Q: A lone tryptophan sits in a loop at the binding site of this target, a DUF370 domain-containing protein from Eubacteriales. The binder is a 119-residue nanobody.

Target sequence: MYVHIGQDYMLPVRDIVSVFDLDTATWSKHTRSLIARLSDEGRVVTACEDLPKSAVLCDGALGEILYISQLSPAVLARRIQNGTTGL

Starting nanobody: QVQLVESGGGLVQAGGSLRLSCGASGTIFKITTMGWYRQASGKQRELVASILLQIIEFYADSVKGRFTISRDNAKNTVYLQMNSLKPEDTAVYYCKAIAQGGYPGYKYWGQGTQVTVSS

Structure prediction before any mutation:
């Protein structure tokens, strides 16, 4: 089961660990430190051309990847629940 | 290949200000992260500040409230505004950029610019 997060990016739902709102004022110190590390390690991929609204943390075969999406966390949650293939 | 060109270093009195600039060129790939590291004599290189895209800023605790990172994506240029400078800020400051061309992204470093803060 996959979810579309923007541009050509389809993510396996089973790889999704967390979805973060890009209102960074609400981030814990742990969240901020994690994203700083992933950013520094080059583990961030942009999946948007418009205003970014969310970051999707995946942990799959290639390890940790943070995807930046124009979709809000609410929209992503709804797509994950509904799925393109169902369940 | 990405080339990073730093400018704005120099000698300044304690309490003074400097503004560093770093422009990135030579890539077709989107630059996701730009940032500043520094290395004082005899010490390891450490993160000062970085910015992801133009929206997410990260700062070392030692510079919070004094330094501000900003970025102009149209020019692929990152800036570091350094206020209330202290002698302990003396170091070579390096620009870093990450290009989204593979996984993980490609990491590039500038040549460094010296910042010296006198008491």
């Amino acid at each position: 089961m996959y979810v579309h997060i923007g541009q050509d990016y389809m993510l396996p739902v089973r790889d999704i660990v967390s979805v973060f709102d890009l209102d960074t004022a609400t981030w814990s110190k742990h969240t901020r430190s994690l994203i700083a590390r992933l950013s520094d390690e080059g583990r961030v991929v942009t999946a948007c051309e418009d205003l970014p609204k969310s970051a999707v943390l995946c942990d799959g075969a290639l390890g940790e990847i943070l995807y930046i999406s124009q979709l809000s966390p609410a929209v992503l949650a709804r797509r994950i629940q509904n799925g393109t293939t169902g369940l | 290949q990405v080339q990073l060109v730093e400018s704005g270093g120099g000698l300044v009195q304690a309490g003074g200000s400097l503004r560093l600039s770093c422009g990135a060129s030579g890539t077709i790939f989107k630059i996701t992260t730009m940032g500043w590291y520094r290395q004082a004599s005899g010490k390891q290189r450490e993160l000062v500040a970085s910015i992801l895209l133009q929206i997410i800023e990260f700062y070392a605790d030692s510079v919070k409230g004094r330094f501000t990172i900003s970025r102009d994506n149209a020019k692929n240029t990152v800036y570091l505004q350094m206020n209330s400078l202290k002698p302990e800020d003396t170091a070579v400051y390096y620009c870093k950029a990450i290009a989204q061309g593979g996984y993980p992204g490609y990491k590039y470093w500038g040549q460094g610019t010296q910042v010296t803060v006198s008491s």

How should I read the results for its mutants?

A: Every structure here, and every gain, loss or tie in binding, is computed rather than measured. Each mutant is made from the incumbent, the best design so far, and compared with it. Substitutions are always in the nanobody, and numbering is sequential along each chain.

Q: Leu53 in CDR2 rests on target Thr46 and Ile68. Tyr103 in CDR3 lies against target Arg43, Leu62 and Ile65, hydrogen-bonding to Arg43 and nearby backbone. Leu53His with Tyr103Ser: good idea or bad for binding?

A: Bad; predicted binding drops sharply. His53 trades target Ile68 for Pro52, and Ser103 loses the hydrogen bonds. Serine is probably too short, though either substitution could contribute.

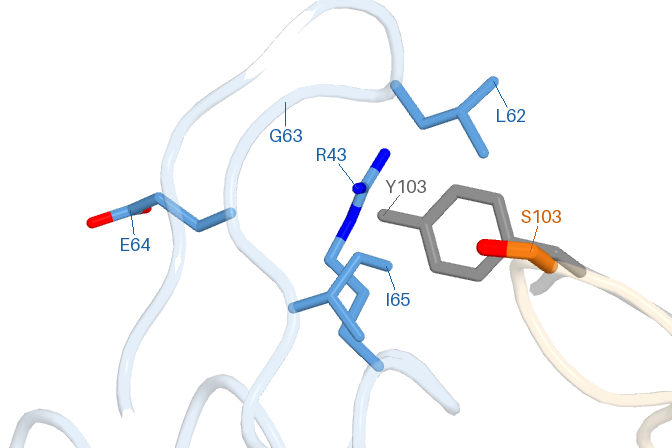
Tyr103Ser near target Arg43, Leu62 and Ile65, with the old side chain gray, the new one orange and target residues blue. Dashes in these pictures mark polar contacts in a single prediction; only those that persist from model to model count as bonds in the text.

Q: Lys30 in CDR1 touches target Thr46, Ile55 in CDR2 touches target Pro52, and Gly105 in CDR3 shares a backbone hydrogen bond with target Gly42. Do Lys30Arg, Ile55Arg and Gly105Asn leave binding intact?

A: Yes, it is predicted to be essentially unchanged, so the incumbent stays. All three new side chains hydrogen-bond to target backbone, but binder Tyr103 loses some contacts, perhaps offsetting the gains.

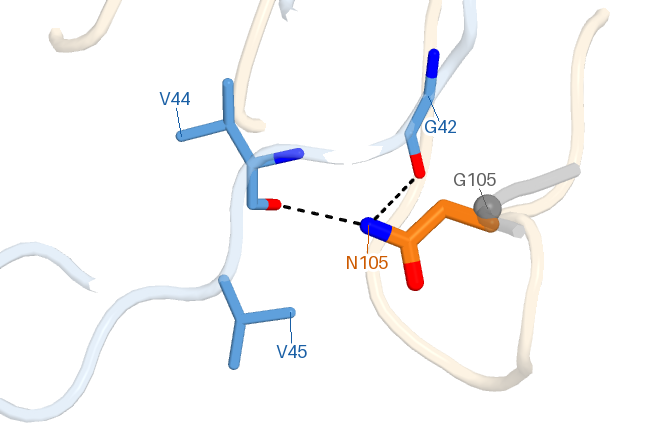
Gly105Asn beside target Gly42, Val44 and Val45.

Q: Ile98 in CDR3 meets target Asp40 and Gly42, the partner of binder Gly105. Will the target be held less tightly after Ile98Leu and Gly105Ser?

A: Yes, in the prediction. Ser105 keeps the backbone bond, but Leu98 loses target Gly42, and some CDR2 packing goes too. Isoleucine's branching may fit better.

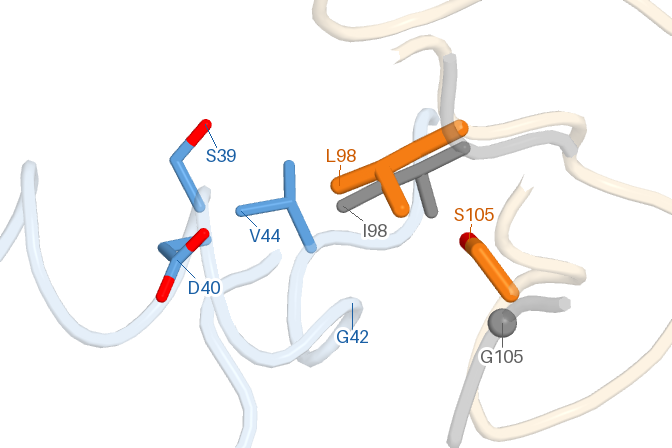
Ile98Leu and Gly105Ser near target Asp40 and Gly42.

Q: Ile56 in CDR2 contacts target Thr24 and that tryptophan, Trp27, while Pro104 in CDR3 grazes target Glu41 and Gly42. Do Ile56Leu, Pro104Gln and Gly105Phe damage the interface?

A: Yes, binding is expected to suffer. Leu56 and Phe105 add packing, but Gln104 finds no steady partner and the backbone bond to target Gly42 disappears. The bulky ring may displace the loop.

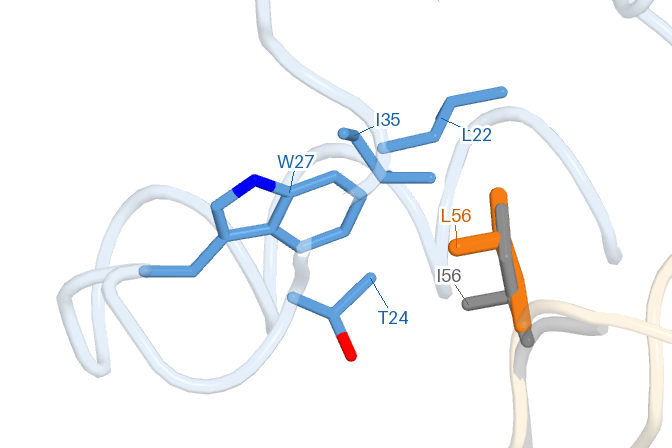
Ile56Leu among target Leu22, Thr24 and Trp27.

Q: Phe58 in CDR2 lies on a target helix at Arg32, Ile35 and Ala36, and Lys107 in CDR3 touches target Glu41. My colleague thinks Phe58Leu and Lys107Pro, with Leu53Val, weaken binding. Is that so?

A: The prediction agrees. Val53 loses target Thr46, Leu58 loses target Arg32, and Pro107 has no lasting contact. Shorter reach is a plausible cause.

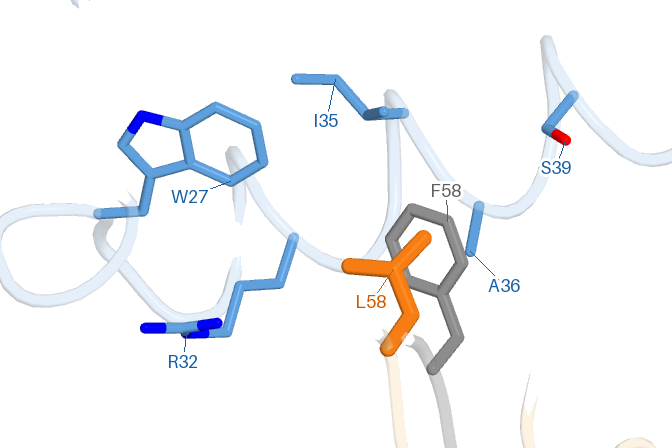
Phe58Leu facing target Arg32, Ile35 and Ala36.

Q: Next to binder Phe58, the backbone of Glu57 hydrogen-bonds to target Arg32. Would Glu57Gln with Phe58Gln count as affinity maturation?

A: No, predicted affinity erodes. That bond is lost, and Gln58 retains only target Ala36. A flexible amide probably covers the helix less well than a flat, nonpolar ring.

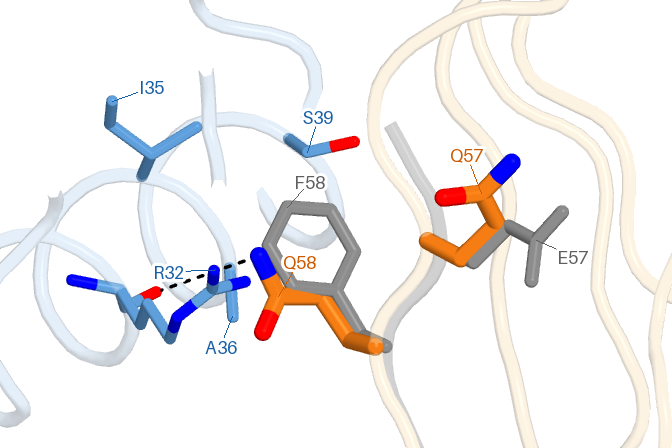
Glu57Gln and Phe58Gln near target Arg32, Ile35 and Ala36.

Q: Gln100 in CDR3 touches target Val45 and hydrogen-bonds to target Thr46, which binder Lys30 also contacts. Are Lys30Ser, Gln100Ile and Gly105Tyr a good idea?

A: No, computed binding falls steeply. The nanobody cannot be placed reliably, so its contacts are unknown. Isoleucine's inability to form side-chain hydrogen bonds may contribute.

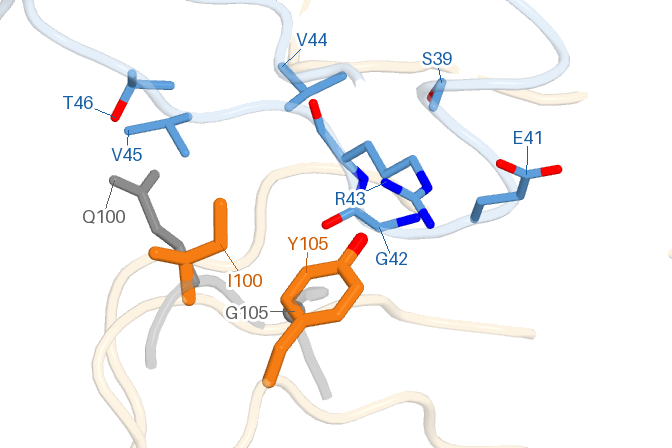
Gln100Ile and Gly105Tyr overlaid on the incumbent's pose, near target Gly42, Val45 and Thr46.

Q: Does binding survive Ile55Val and Tyr103Ser, which shorten the residues touching target Pro52 and the target's Leu62–Ile65 stretch?

A: It is predicted to be impaired. Val55 makes no steady contact, and Ser103 only brushes target Leu62. Both probably leave hydrophobic surface uncovered.

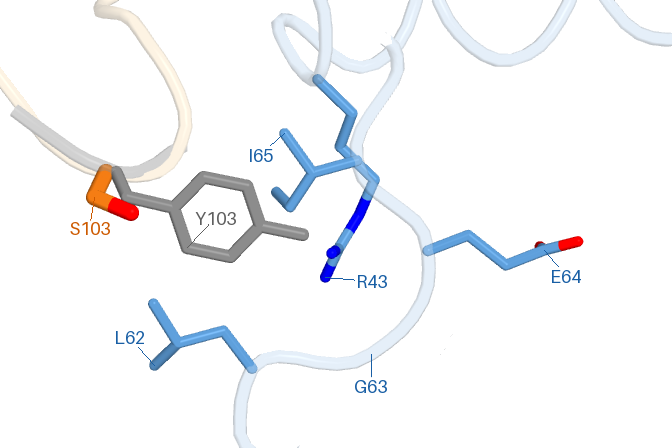
Tyr103Ser beside target Arg43, Leu62 and Ile65.

Q: Leu52 in CDR2 sits against target Val44. Is binding looser after Leu52Trp, with Phe58Ser at the target helix and Gln100Thr by target Thr46?

A: Yes, predicted binding is far looser, with no trustworthy arrangement to inspect. Crowding by tryptophan and lost reach at the other two positions are possible causes.

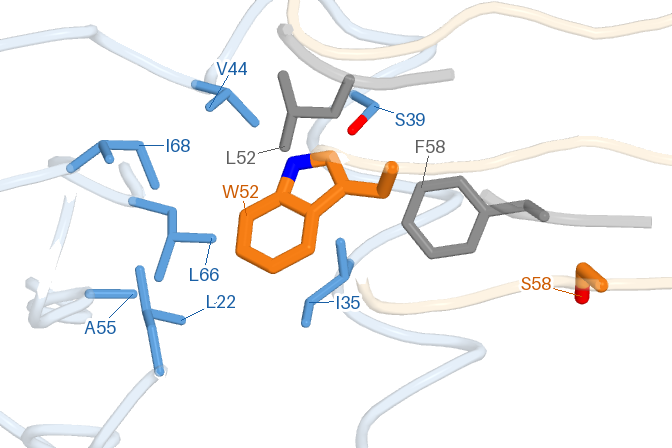
Leu52Trp and Phe58Ser near target Ile35, Val44 and Ile68.

Q: Take the binder residues facing target Pro52, Arg43 and Gly42. Do Ile55Arg, Tyr103Phe and Gly105Pro harm the interface?

A: Yes, modelled binding suffers. Arg55 still touches target Pro52, but Phe103 and Pro105 pack without hydrogen bonds. The likely reason is that phenylalanine lacks the hydroxyl and proline lacks a backbone NH.

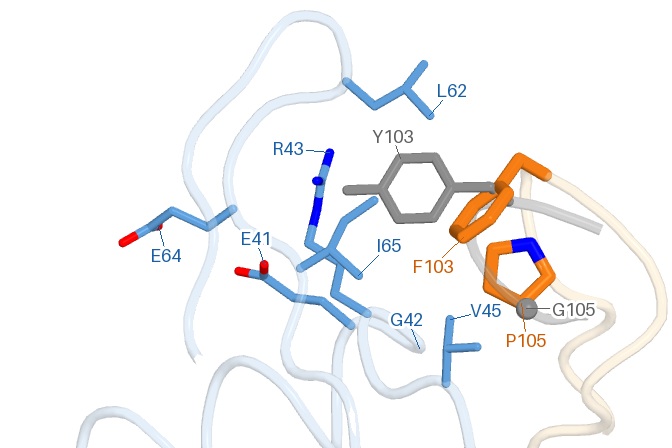
Tyr103Phe and Gly105Pro near target Gly42, Val45 and Ile65.

Q: Gln54 in CDR2 has no steady target contact. My colleague expects poorer binding from Gln54Gly combined with Ile55Arg and Gly105Asn. Do you?

A: No, predicted binding is stronger, and all three pass into the new incumbent. Arg55 hydrogen-bonds to the backbone of target Leu22. Asn105 keeps the bond to target Gly42 and adds one to target Val44's backbone, while binder Phe58 gains target Trp27. Since Ile55Arg and Gly105Asn only tied when accompanied by Lys30Arg, either glycine may help CDR2 settle or Arg30 may carry a cost.

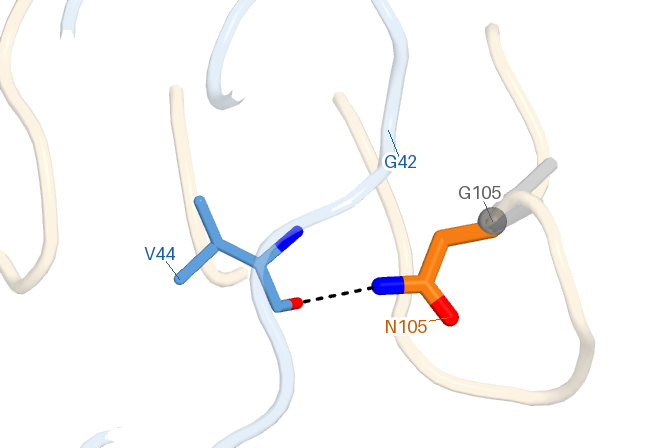
Gly105Asn alongside target Gly42 and Val44.

Q: Binder Phe58 now spans target Trp27 and the helix, Ile98 meets target Asp40 and Gly42, and Tyr103 covers target Leu62 and Ile65. Would Phe58Pro, Ile98Val and Tyr103Ser mature affinity?

A: No, computed affinity erodes badly, and no dependable complex emerges. Shrinking three packing residues at once probably removes too much surface.

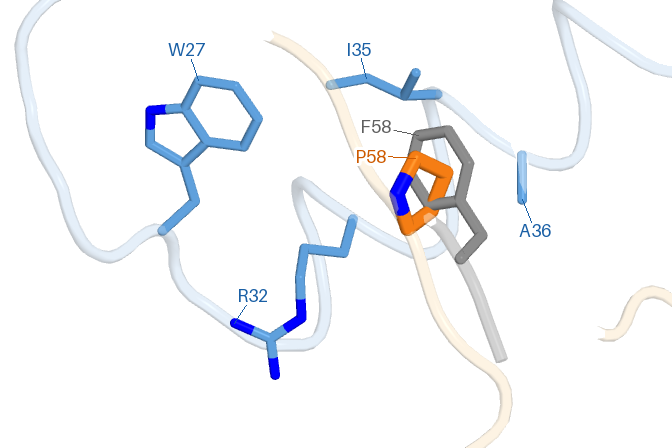
Phe58Pro near target Trp27, Arg32, Ile35 and Ala36.

Q: In CDR1, Thr32 grazes target Thr46 and Thr33 hydrogen-bonds to target Ser39. Thr32Ile and Thr33Ser, with Arg55Ile by target Leu22: good idea or bad?

A: Neither; predicted binding holds steady, and the incumbent stays. Ile32 gains packing against target Val44 and Thr46, and Ser33 keeps its bond. Ile55 loses the bond to target Leu22, and binder Gln100 loses one to target Thr46, so the effects may cancel.

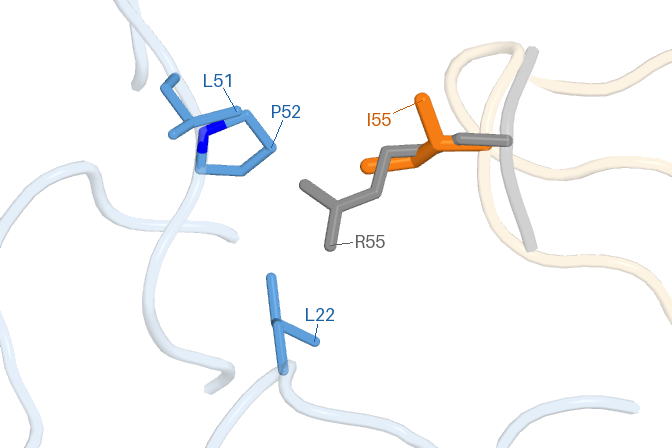
Arg55Ile near target Leu22, Leu51 and Pro52.

Q: Binder Leu52 contacts target Ser39 and Val44, and its neighbor Leu53 contacts target Ile68. Do Leu52Arg and Leu53Asp leave binding intact?

A: No, they severely impair predicted binding. The bound geometry is uncertain, but burying charges against valine and isoleucine is probably costly.

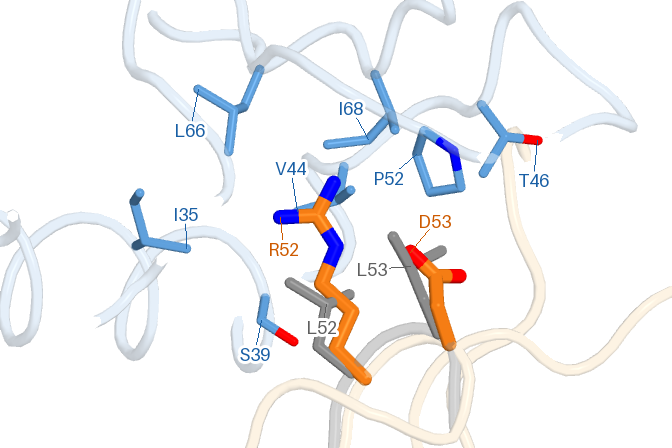
Leu52Arg and Leu53Asp overlaid on the incumbent's pose, near target Val44 and Ile68.

Q: Suppose those leucines and the ring on the target helix get uncharged replacements. Is the target held less tightly after Leu52Val, Leu53Tyr and Phe58Tyr?

A: Yes, much less tightly, as modelled. There are no reliable contacts to explain it, though side-chain shape may matter as well as polarity.

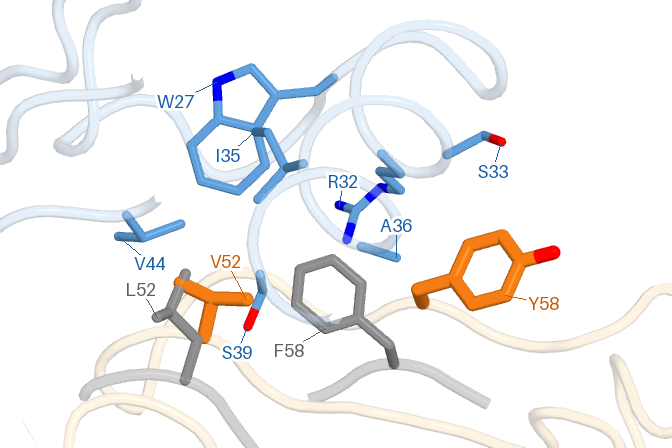
Phe58Tyr and Leu52Val near target Trp27, Ile35 and Val44.

Q: Binder Lys30 now only skims target Thr46 and Cys48. Does Lys30Ser, with Leu52Gln and Leu53Val at the leucine pair, damage the interface?

A: Yes, binding is expected to suffer greatly, and the nanobody's placement is unclear. A smaller, more polar patch in CDR2 is a plausible cause.

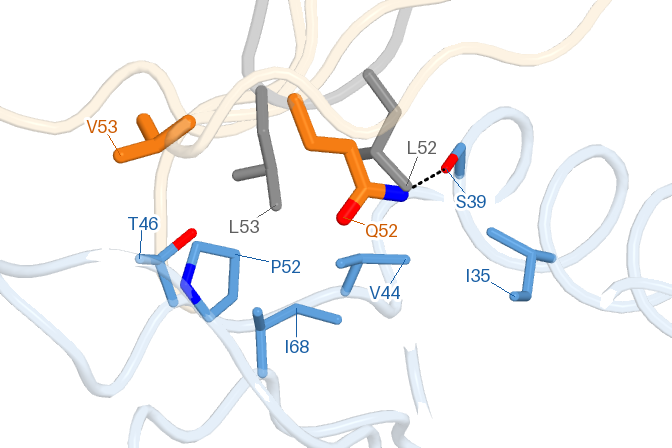
Leu52Gln and Leu53Val near target Ser39, Val44 and Ile68.

Q: Lys96 in CDR3 forms a salt bridge with target Asp40, while binder Gln100 and Lys107 meet target Thr46 and Glu41. Do Lys96Tyr, Gln100Ser and Lys107Tyr weaken binding, as my colleague suspects?

A: Yes, the predicted loss is large. No convincing complex is available, but removing two positive charges beside acidic residues probably hurts, as may shortening the glutamine.

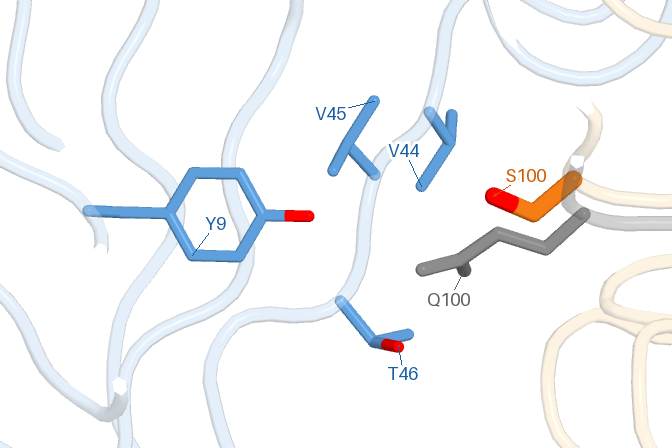
Gln100Ser overlaid on the incumbent's pose, near target Val45 and Thr46.

Q: Neither Phe29 in CDR1 nor Ala99 in CDR3 steadily touches the target. Would Phe29Gly with Ala99Val be affinity-maturing?

A: Yes, predicted affinity rises, and both carry forward. Neither new residue makes steady contact, although binder Lys30 regains packing against target Thr46. The contacts explain little, so an effect on loop shape is only a guess.

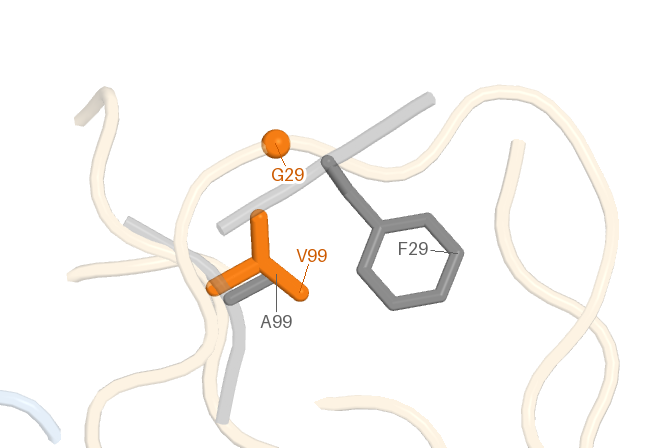
Phe29Gly and Ala99Val, with no target residue close enough to draw.

Q: Which design is best overall?

A: The one carrying Phe29Gly, Gln54Gly, Ile55Arg, Ala99Val and Gly105Asn. It is predicted to bind far better than the starting nanobody, and its interface is modelled with confidence.

Final sequence: QVQLVESGGGLVQAGGSLRLSCGASGTIGKITTMGWYRQASGKQRELVASILLGRIEFYADSVKGRFTISRDNAKNTVYLQMNSLKPEDTAVYYCKAIVQGGYPNYKYWGQGTQVTVSS

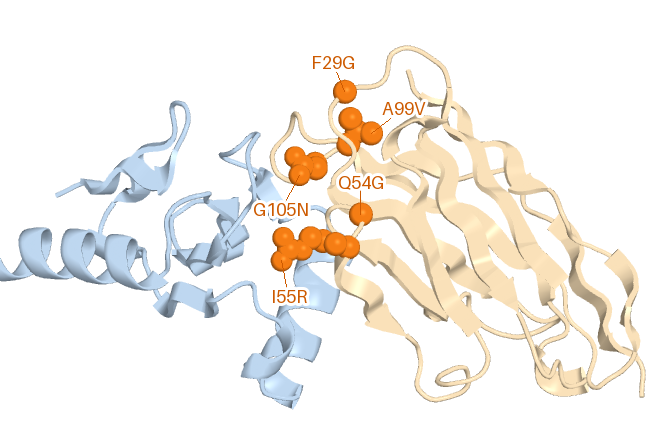
The final complex, with the target pale blue, the binder pale orange and side chains that differ from the start as orange spheres.

Q: What does this target want from a binder?

A: The predictions favor a closely fitted hydrophobic CDR2: Leu52 on target Val44, Leu53 on target Ile68, Ile56 on target Trp27, and Phe58 between that tryptophan and the helix. In CDR3 they favor Ile98 against target Asp40 and Gly42, and Tyr103 over target Leu62 and Ile65.

Polar partners complete the modelled interface. Binder Tyr37 and Lys96 engage target Asp40, binder Lys107 meets target Glu41, and binder Lys30 pairs with target Glu49. A small hydroxyl at binder position 33 suits target Ser39, and the long amide of binder Gln100 suits target Thr46. Binder Asn105 and Arg55 bond to target backbone, though the arginine appears replaceable. Both improvements include substitutions without steady target contact, so those positions deserve attention too.

Because the substitutions come in groups, individual roles remain inferences. With that limit, the predictions argue against charging or reshaping the leucine pair, shrinking the contacting aromatics, removing the lysines beside the target's acids, or giving up the backbone bond to target Gly42.